Changing an antibody Fv against a Ferrovibrio antitoxin domain

An isoleucine near the end of the target chain is the landmark of this site: it lies in the last turn of a helix, where the starting antibody meets both its side chain and its backbone. The target is an antitoxin Xre/MbcA/ParS toxin-binding domain-containing protein from Ferrovibrio sp., possibly just one domain of it. Every structure and binding effect described here is a computational prediction, not a measurement.

Target sequence: MEFLQETVDILGGRTVFHRRFDTPRQFDQAVRQGLPATSIASLQLGYGIRPQSILPDSTWKRRQKAGRLSPDESDKAVRIGHVLALARHVLGDDAMVRSFLNHPHPELAGDQPVNAILSEIGAREVEAILWRIFYGLPA

Starting antibody Fv: VH: QVQLQESGPGLVKPSETLSLTCSVSGASVNDANLIWIRQPAGKGLEWIGRFTQDGVFLYNPSLRSRVTMSVDTSKNQFSLKLTSVTAADTAVYYCARTRDDDSGGIALAYWGQGTLVTVSS VL: DIQMTQSPATLSASVGDRVSITCRASQSINNMLAWYQQKPGKAPKLLIYKASTLQSGVPSRFSGSGSGSEFTLTISSLQPDDFAIYYCQQLRGRSLTFGQGTKVEIK

Co-folded model of the target and the binder:
């Protein structure tokens, strides 16, 4: 998995996971068991992605009390984290990433990248935009 | 014809801010990638930052903490600010633009004439 | 970042000579390489992009070759106007990385 360490760091790193992940398989095993609920809090704290955008509010309250996400919720958090890791790689720092996430984009039919990355198709569209920026290719 | 012209003070005091403007004619600032590049006397070329057609600014990591770029679409201008300058920032500063079509990537077909900025007390 | 290394640093030649300048990338860049010419007191001028494509208005005595990580700029018959510094630039990365330059001077 490209950007494994960056993805883990975006989801809170050692503060959240209390361990290191040396391989994608090790991290996949953690995802299948359910990531700590604080990994979603890390996305909000770092990039303004509200937990209610990822899962229903009542479910989020339950996950905070239980301390863990479901496997499906964890997989979605990883997908979002991976796109953010790519954005950091392309744009250079978190301030630039946040600016990009909140700016409506014509290639997204005027949608903001922060909203688009919440779905599988939207995440792929944002990745394509980021790679075009990286290589200096026109849209 | 696309033309680029740099303007700004030629002399800047240490610790102050270097400010330069690139005026673009013959095309919109949004039509291609625009780049600030500098060249110290007798040395190679160093990119400072790049503005993309997606409205994104990308910065050289070595300068990122001191560099801000902006675009004024109403004046068709691309601007650079470099803070806390030292003698090491003395260089000729160029603005440059990619080719009109997409076939060359970030190959720089258009360059301004360059402006010398000297950092001295 | 992709590092670009040119050789030689200085090349002495006579009018009419065939000269070649080599540029090496620290990792593969496919054909994503440009060549520039710079004369004293002037901005660089784009000569070649995508390794071998001649920019409009550039004389046909300039040619480029190579792919992957090793590239060559060739001037088939050196003219007085060709004494200058030549730079390569990778076109593949986020950064605009240039070689350190090759000076072509009169023998």
């Amino acid at each position: 998995m490209e950007f494994l360490q960056e993805t883990v760091d975006i989801l809170g790193g050692r503060t959240v996971f209390h361990r290191r992940f040396d391989t994608p398989r090790q991290f996949d095993q953690a995802v299948r068991q359910g990531l700590p609920a604080t990994s979603i809090a890390s996305l909000q704290l770092g990039y303004g992605i509200r937990p209610q955008s990822i899962l229903p509010d009542s479910t989020w309250k339950r996950r905070q009390k239980a301390g863990r996400l479901s496997p499906d919720e964890s997989d979605k958090a990883v997908r979002i984290g991976h796109v953010l890791a790519l954005a950091r790689h392309v744009l250079g720092d978190d301030a630039m990433v946040r600016s990009f996430l909140n700016h409506p984009h014509p290639e997204l039919a005027g949608d903001q990248p922060v909203n688009a990355i919440l779905s599988e198709i939207g995440a792929r569209e944002v990745e394509a935009i980021l790679w075009r920026i990286f290589y200096g290719l026109p849209a | 014809q696309v033309q680029l012209q740099e303007s700004g003070p030629g002399l800047v005091k240490p610790s102050e801010t270097l400010s330069l403007t690139c005026s673009v004619s013959g095309a919109s600032v949004n039509d291609a990638n625009l780049i600030w590049i500098r060249q110290p006397a007798g040395k190679g070329l160093e990119w400072i930052g790049r503005f993309t057609q997606d409205g994104v600014f990308l910065y050289n990591p070595s300068l990122r903490s001191r560099v801000t770029m902006s675009v004024d679409t109403s004046k068709n201008q691309f601007s650079l600010k470099l803070t806390s300058v030292t003698a090491a920032d003395t260089a000729v500063y160029y603005c440059a633009r990619t080719r009109d079509d997409d076939s060359g990537g970030i190959a720089l077909a258009y360059w301004g004439q360059g402006t010398l900025v000297t950092v001295s007390s | 970042d992709i590092q670009m290394t040119q050789s030689p640093a200085t090349l002495s030649a006579s009018v009419g000579d065939r000269v070649s300048i080599t540029c090496r990338a620290s990792q593969s860049i496919n054909n994503m390489l440009a060549w520039y010419q710079q004369k004293p007191g002037k901005a660089p001028k784009l000569l070649i992009y995508k390794a071998s494509t001649l920019q409009s208005g550039v004389p046909s005595r300039f040619s480029g070759s190579g792919s992957g990580s090793e590239f060559t700029l060739t001037i088939s018959s050196l003219q007085p106007d060709d004494f200058a510094i030549y730079y390569c630039q990778q076109l593949r990365g986020r950064s605009l990385t240039f070689g350190q330059g090759t000076k072509v001077e009169i023998k």

HC and LC denote the antibody's heavy and light chains, each numbered sequentially rather than by an antibody numbering scheme.

The landmark is target I133. At the start, HC D54, V56 and L58 of CDR-H2 pack against it, while HC R50 hydrogen-bonds to the backbone of target I133 and F134. CDR-H3 meets the loop that follows, at target G136 and P138. From CDR-L3, LC R92 lies against target Y135, and LC R94 hydrogen-bonds to the backbone of target V90, L91 and F134. Further out, HC Y59 rests on target M96 and HC R64 forms a salt bridge with target D93. Each step changes the running best and is compared with it.

1. The predicted verdict on HC G105->D is reduced binding. This CDR-H3 glycine only grazes target G136, and with aspartate the antibody has no reliably modelled pose. Glycine takes little room and allows backbone angles that other residues resist, so the loop may need one of those properties here. The starting design remains the running best.

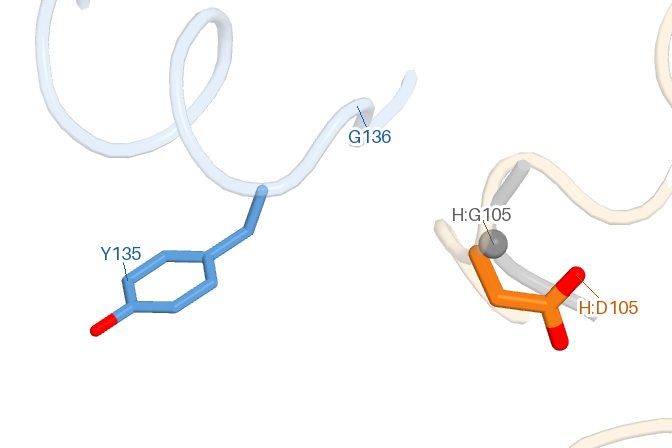
HC G105->D beside target Y135 and G136, with the old side chain in gray, the new one in orange and the target's residues in blue. Dashes in these pictures mark polar contacts in a single prediction; the discussion ignores those that don't recur across predictions.

2. The HC T52->V variant is predicted to bind worse and is dropped. The threonine, in CDR-H2, makes only glancing contact with target I133, and the valine version cannot be placed with confidence. Valine keeps the branched shape but replaces a hydroxyl with a methyl, so it plausibly gives up a polar group without reaching any more of the target.

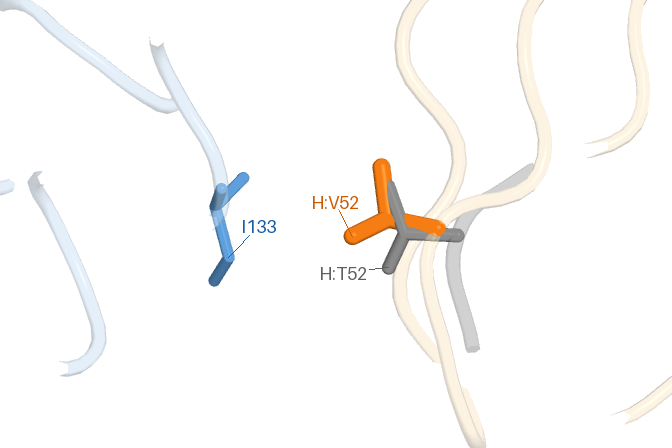
HC T52->V next to target I133.

3. For LC L91->H, predicted affinity improves on the running best, and the change is carried forward. Leucine and histidine alike only brush target Y135 from this CDR-L3 position. The gains are among the neighbours: LC M32 now packs on target Y135, LC R92 hydrogen-bonds to it, and LC R94 packs on target L91. The histidine probably acts indirectly, by adjusting how the light-chain loops sit around the tyrosine.

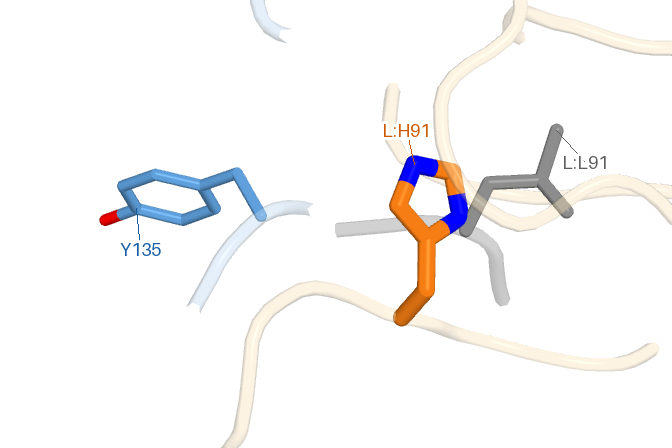
LC L91->H next to target Y135.

4. The computed verdict on HC S103->Y is sharply reduced binding, so the serine stays. It sits in CDR-H3 with no lasting contact to the target, and the tyrosine variant finds no dependable pose. A large ring may crowd the interface or disturb the loop, but there is no lost serine contact to explain the result.

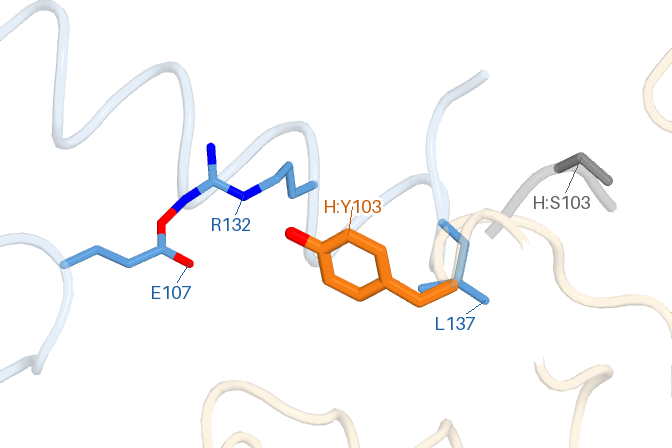
HC S103->Y, laid onto the earlier design's pose, with target E107, R132 and L137.

5. The HC S103->K variant is expected to bind worse and is set aside. The penalty is smaller than with tyrosine, though the pose is again uncertain. An aromatic ring and a flexible, charged chain have little in common except that both are much larger than serine, which suggests that this position prefers a small residue.

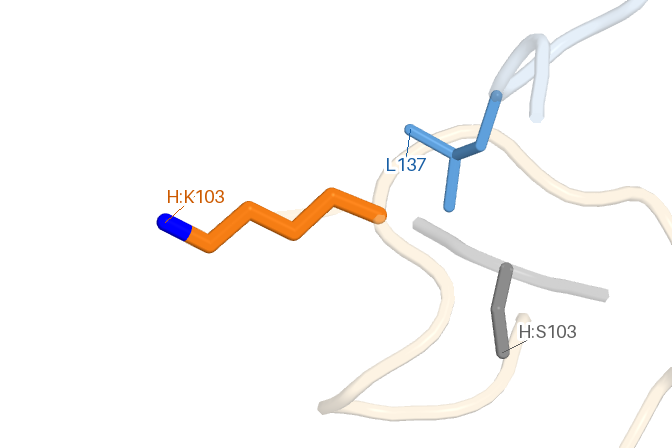
HC S103->K, laid onto the earlier design's pose, with target L137.

6. For HC I106->S, predicted affinity falls far below the running best, and isoleucine is retained. This CDR-H3 side chain packs on target G136, whereas the serine variant yields no trustworthy complex. Because glycine has no side chain, a partner can lie directly against its backbone. Serine is probably too short and polar to provide that cover, and it may also support its own loop less well.

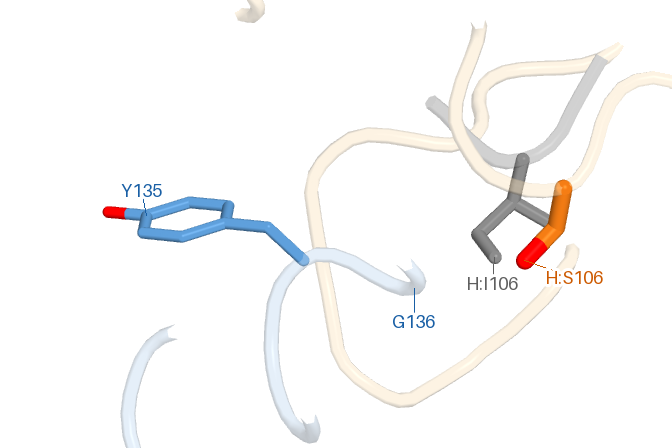
HC I106->S with target Y135 and G136.

7. The modelled verdict on LC G93->N is reduced binding, so the glycine is kept. Locally the change looks useful: asparagine packs on target F134, which glycine hardly reaches, and LC H91 gains a hydrogen bond to the backbone of target Y135. However, the adjacent LC R94 loses its packing on target V90, L91 and G92. The likely lesson is that a new contact can cost more than it earns when it shifts a well-seated neighbour.

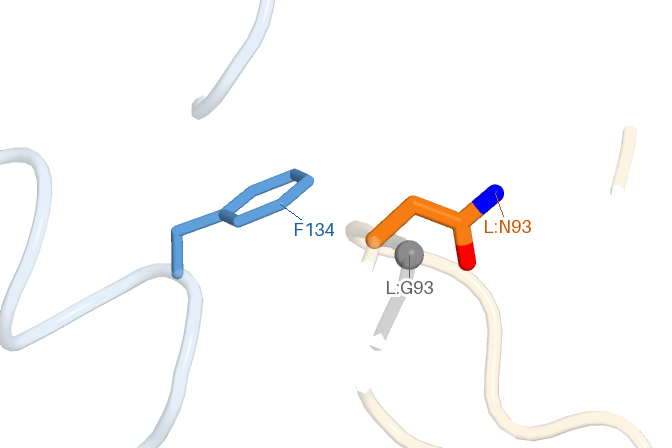
LC G93->N next to target F134.

8. The HC L58->T variant is predicted to bind much worse and is discarded. The CDR-H2 leucine packs on target L91 and I133, bridging nonpolar side chains from separate helices. With threonine, no convincing pose emerges. A shorter, partly polar side chain is presumably a poor fit for this greasy patch.

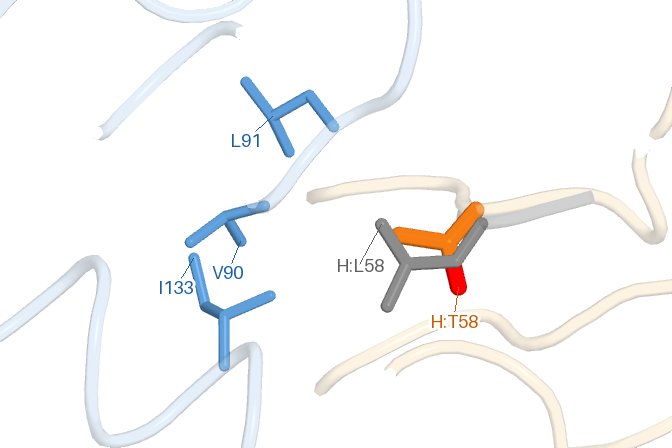
HC L58->T with target V90, L91 and I133.

9. For HC T52->Y, predicted affinity rises far above the running best, and the variant takes its place. Where threonine only skims target I133, tyrosine packs on target R132, I133, G136 and L137 and hydrogen-bonds to the backbone of L137. HC N33 gains packing and a backbone hydrogen bond at target G136, and LC R94 makes a hydrogen bond to the backbone of target V90. Meanwhile HC D54 loses its hydrogen bond to target H105 and its packing on I133, but escapes the like charge of target E107. Tyrosine seems to supply what valine could not in step 2: a broad ring that spans the end of the helix, and a hydroxyl far enough out to meet exposed backbone.

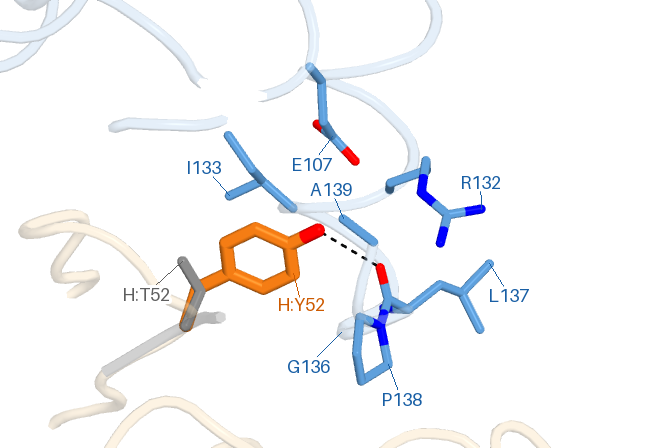
HC T52->Y with target E107, R132, I133, G136, L137, P138 and A139.

10. The predicted verdict on HC D31->I together with HC Q53->F is greatly reduced binding, and neither is kept. Position 31, in CDR-H1, has no stable target contact with either residue. At position 53, in CDR-H2, glutamine lightly touches target P138 and A139, while phenylalanine packs on L137 and P138. That added packing does not account for the loss. Replacing polar surface residues with hydrophobic ones may carry a cost, but the blame cannot be assigned to either change alone.

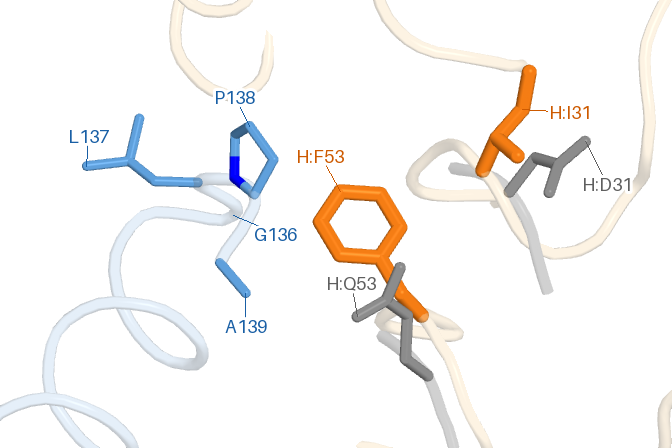
HC Q53->F and HC D31->I with target G136, L137, P138 and A139.

11. The HC L58->W variant is computed to bind far worse and is dropped. In the running best, the leucine now only grazes target V90 and I133, yet tryptophan leaves the complex without a reliable pose. Read alongside step 8, this suggests a space suited to a medium-sized nonpolar side chain, which threonine underfills and tryptophan overfills.

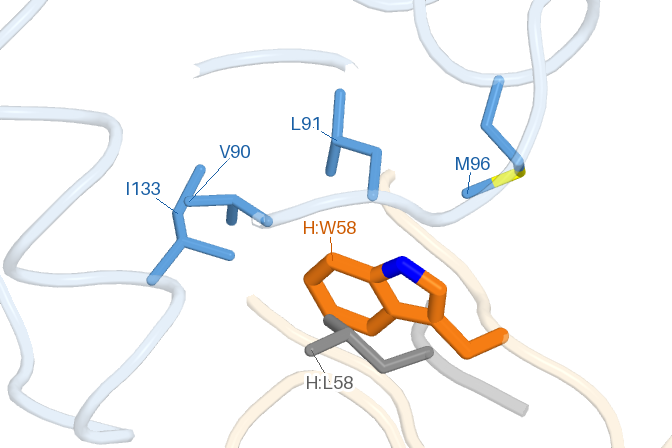
HC L58->W with target V90, L91, M96 and I133.

12. For HC D54->E combined with HC D102->S, predicted affinity improves on the running best, and both are carried forward. In CDR-H2, the aspartate packs on target P106, while the longer glutamate packs on target H103. In CDR-H3, serine keeps the aspartate's contact with target P138. HC Q53 gains a hydrogen bond to target H105, and HC N33 loses its packing on G136. A better fit to the histidine-bearing loop could help, as could removing a charge beside a nonpolar proline, but the paired changes cannot be credited separately.

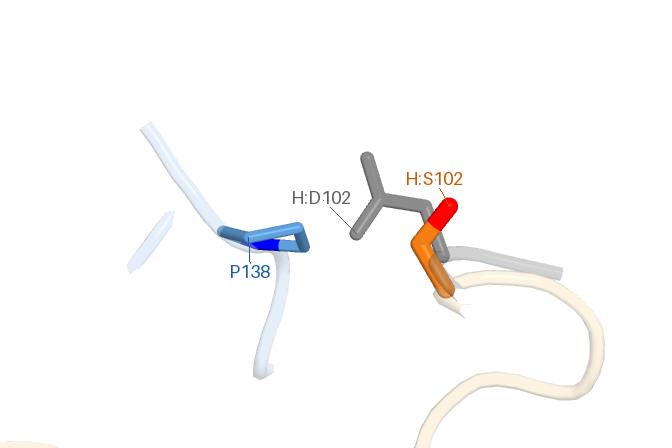
HC D102->S next to target P138.

13. The computed verdict on LC N31->D is essentially unchanged binding, so the running best stands. Neither residue holds a contact with the target from this CDR-L1 position. The swap adds a negative charge with almost no change in shape, and that charge apparently has nothing nearby on the target to attract or repel.

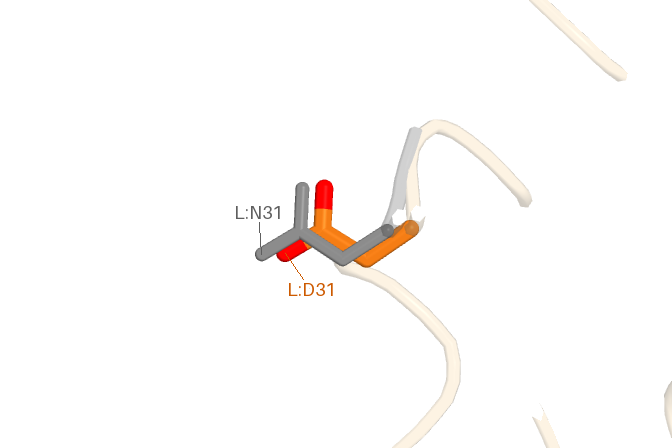
LC N31->D, with no target residue close enough to be drawn.

14. The variant with HC Q53->T and HC D101->G shows no real gain or loss in predicted binding and is not adopted. Glutamine's hydrogen bond to target H105 gives way to a faint touch from the shorter threonine. In CDR-H3, the aspartate has no regular target contact, and glycine just brushes P138. Either the hydrogen bond is worth little or the glycine offsets its loss; this pair cannot tell us which.

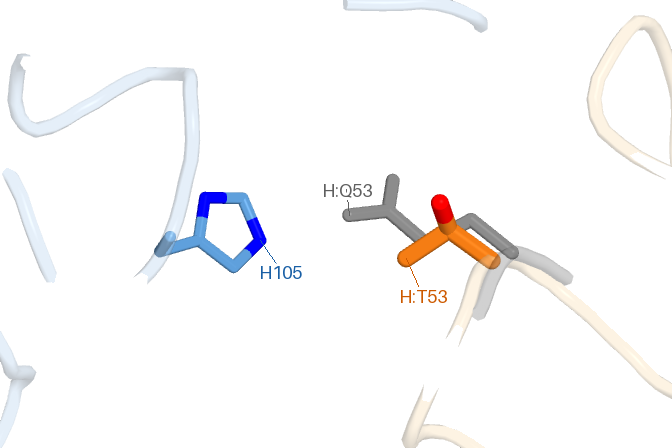
HC Q53->T next to target H105.

15. For HC Y52->I, predicted affinity drops steeply from the running best, and tyrosine stays. Isoleucine packs only on target I133, giving up R132, G136 and L137 along with the backbone hydrogen bond. HC N33 and R50 lose their hydrogen bonds to the backbone of target G136 and F134, respectively, and HC V56 leaves I133. New contacts, from HC G55 to target S99, HC V56 to F100 and HC L58 to L91, suggest that CDR-H2 slides to a less favorable seat. Like threonine and valine, isoleucine is branched close to the backbone and appears to lack the necessary reach.

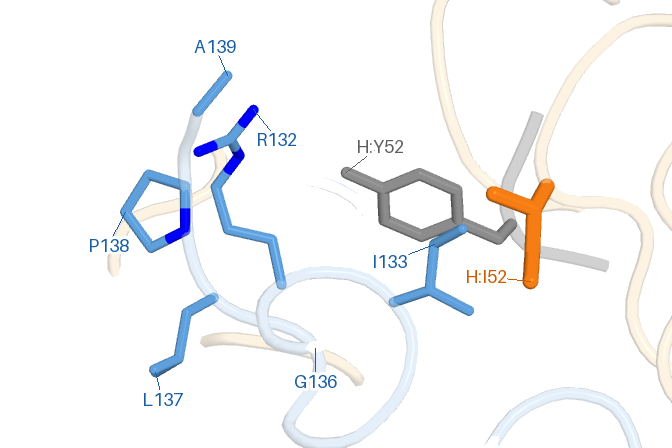
HC Y52->I with target R132, I133, G136, L137, P138 and A139.

16. The modelled verdict on LC Q55->E is about the same binding, and the glutamine is left in place. This CDR-L2 position makes no persistent target contact before or after. As in step 13, turning an amide into an acid away from the interface has little apparent effect.

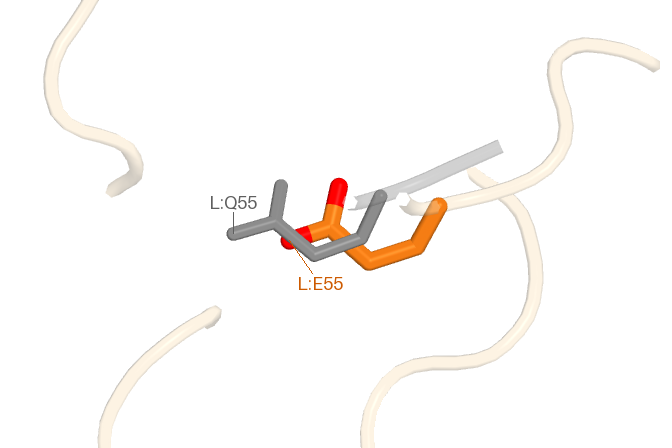
LC Q55->E, with no target residue near enough to be drawn.

The best design overall is the one from step 12, carrying LC L91->H, HC T52->Y, HC D54->E and HC D102->S. It is predicted to bind far better than the starting design, with a confidently modelled interface.

Final antibody Fv: VH: QVQLQESGPGLVKPSETLSLTCSVSGASVNDANLIWIRQPAGKGLEWIGRFYQEGVFLYNPSLRSRVTMSVDTSKNQFSLKLTSVTAADTAVYYCARTRDDSSGGIALAYWGQGTLVTVSS VL: DIQMTQSPATLSASVGDRVSITCRASQSINNMLAWYQQKPGKAPKLLIYKASTLQSGVPSRFSGSGSGSEFTLTISSLQPDDFAIYYCQQHRGRSLTFGQGTKVEIK

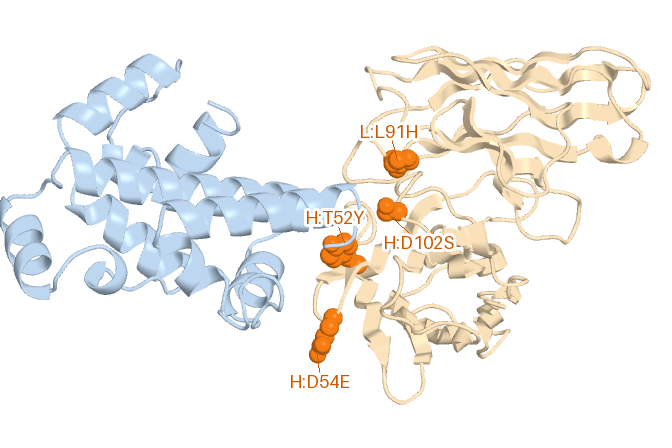
The whole final complex, with the target in pale blue, the binder in pale orange and the side chains that differ from the start as orange spheres.

The predictions favor a binder that covers target R132 through P138 and hydrogen-bonds to the backbone there. The clearest preference is at HC 52, for a tyrosine that lies across the helix end and reaches the backbone of target L137. HC N33 and R50 supply further backbone hydrogen bonds, and HC V56 offers a nonpolar surface to target I133. On the light chain, histidine at LC 91 is favored, apparently helping LC M32 and R92 engage target Y135, while LC R94 links target F134 to the backbone of V90 and L91. At the edges, HC R64 pairs with target D93 and HC Y59 packs on target M96. HC E54 and S102 are favored as a pair, beside target H103 and P138.

The predictions also favor keeping leucine at HC 58, isoleucine at HC 106, a small residue at HC 103, and glycine at HC 105 and LC 93. They argue against short branched side chains at HC 52, a smaller polar or much bulkier residue at HC 58, and hydrophobic residues at HC 31 and 53 together. Adding negative charge at LC 31 or 55, away from the target, is expected to gain nothing.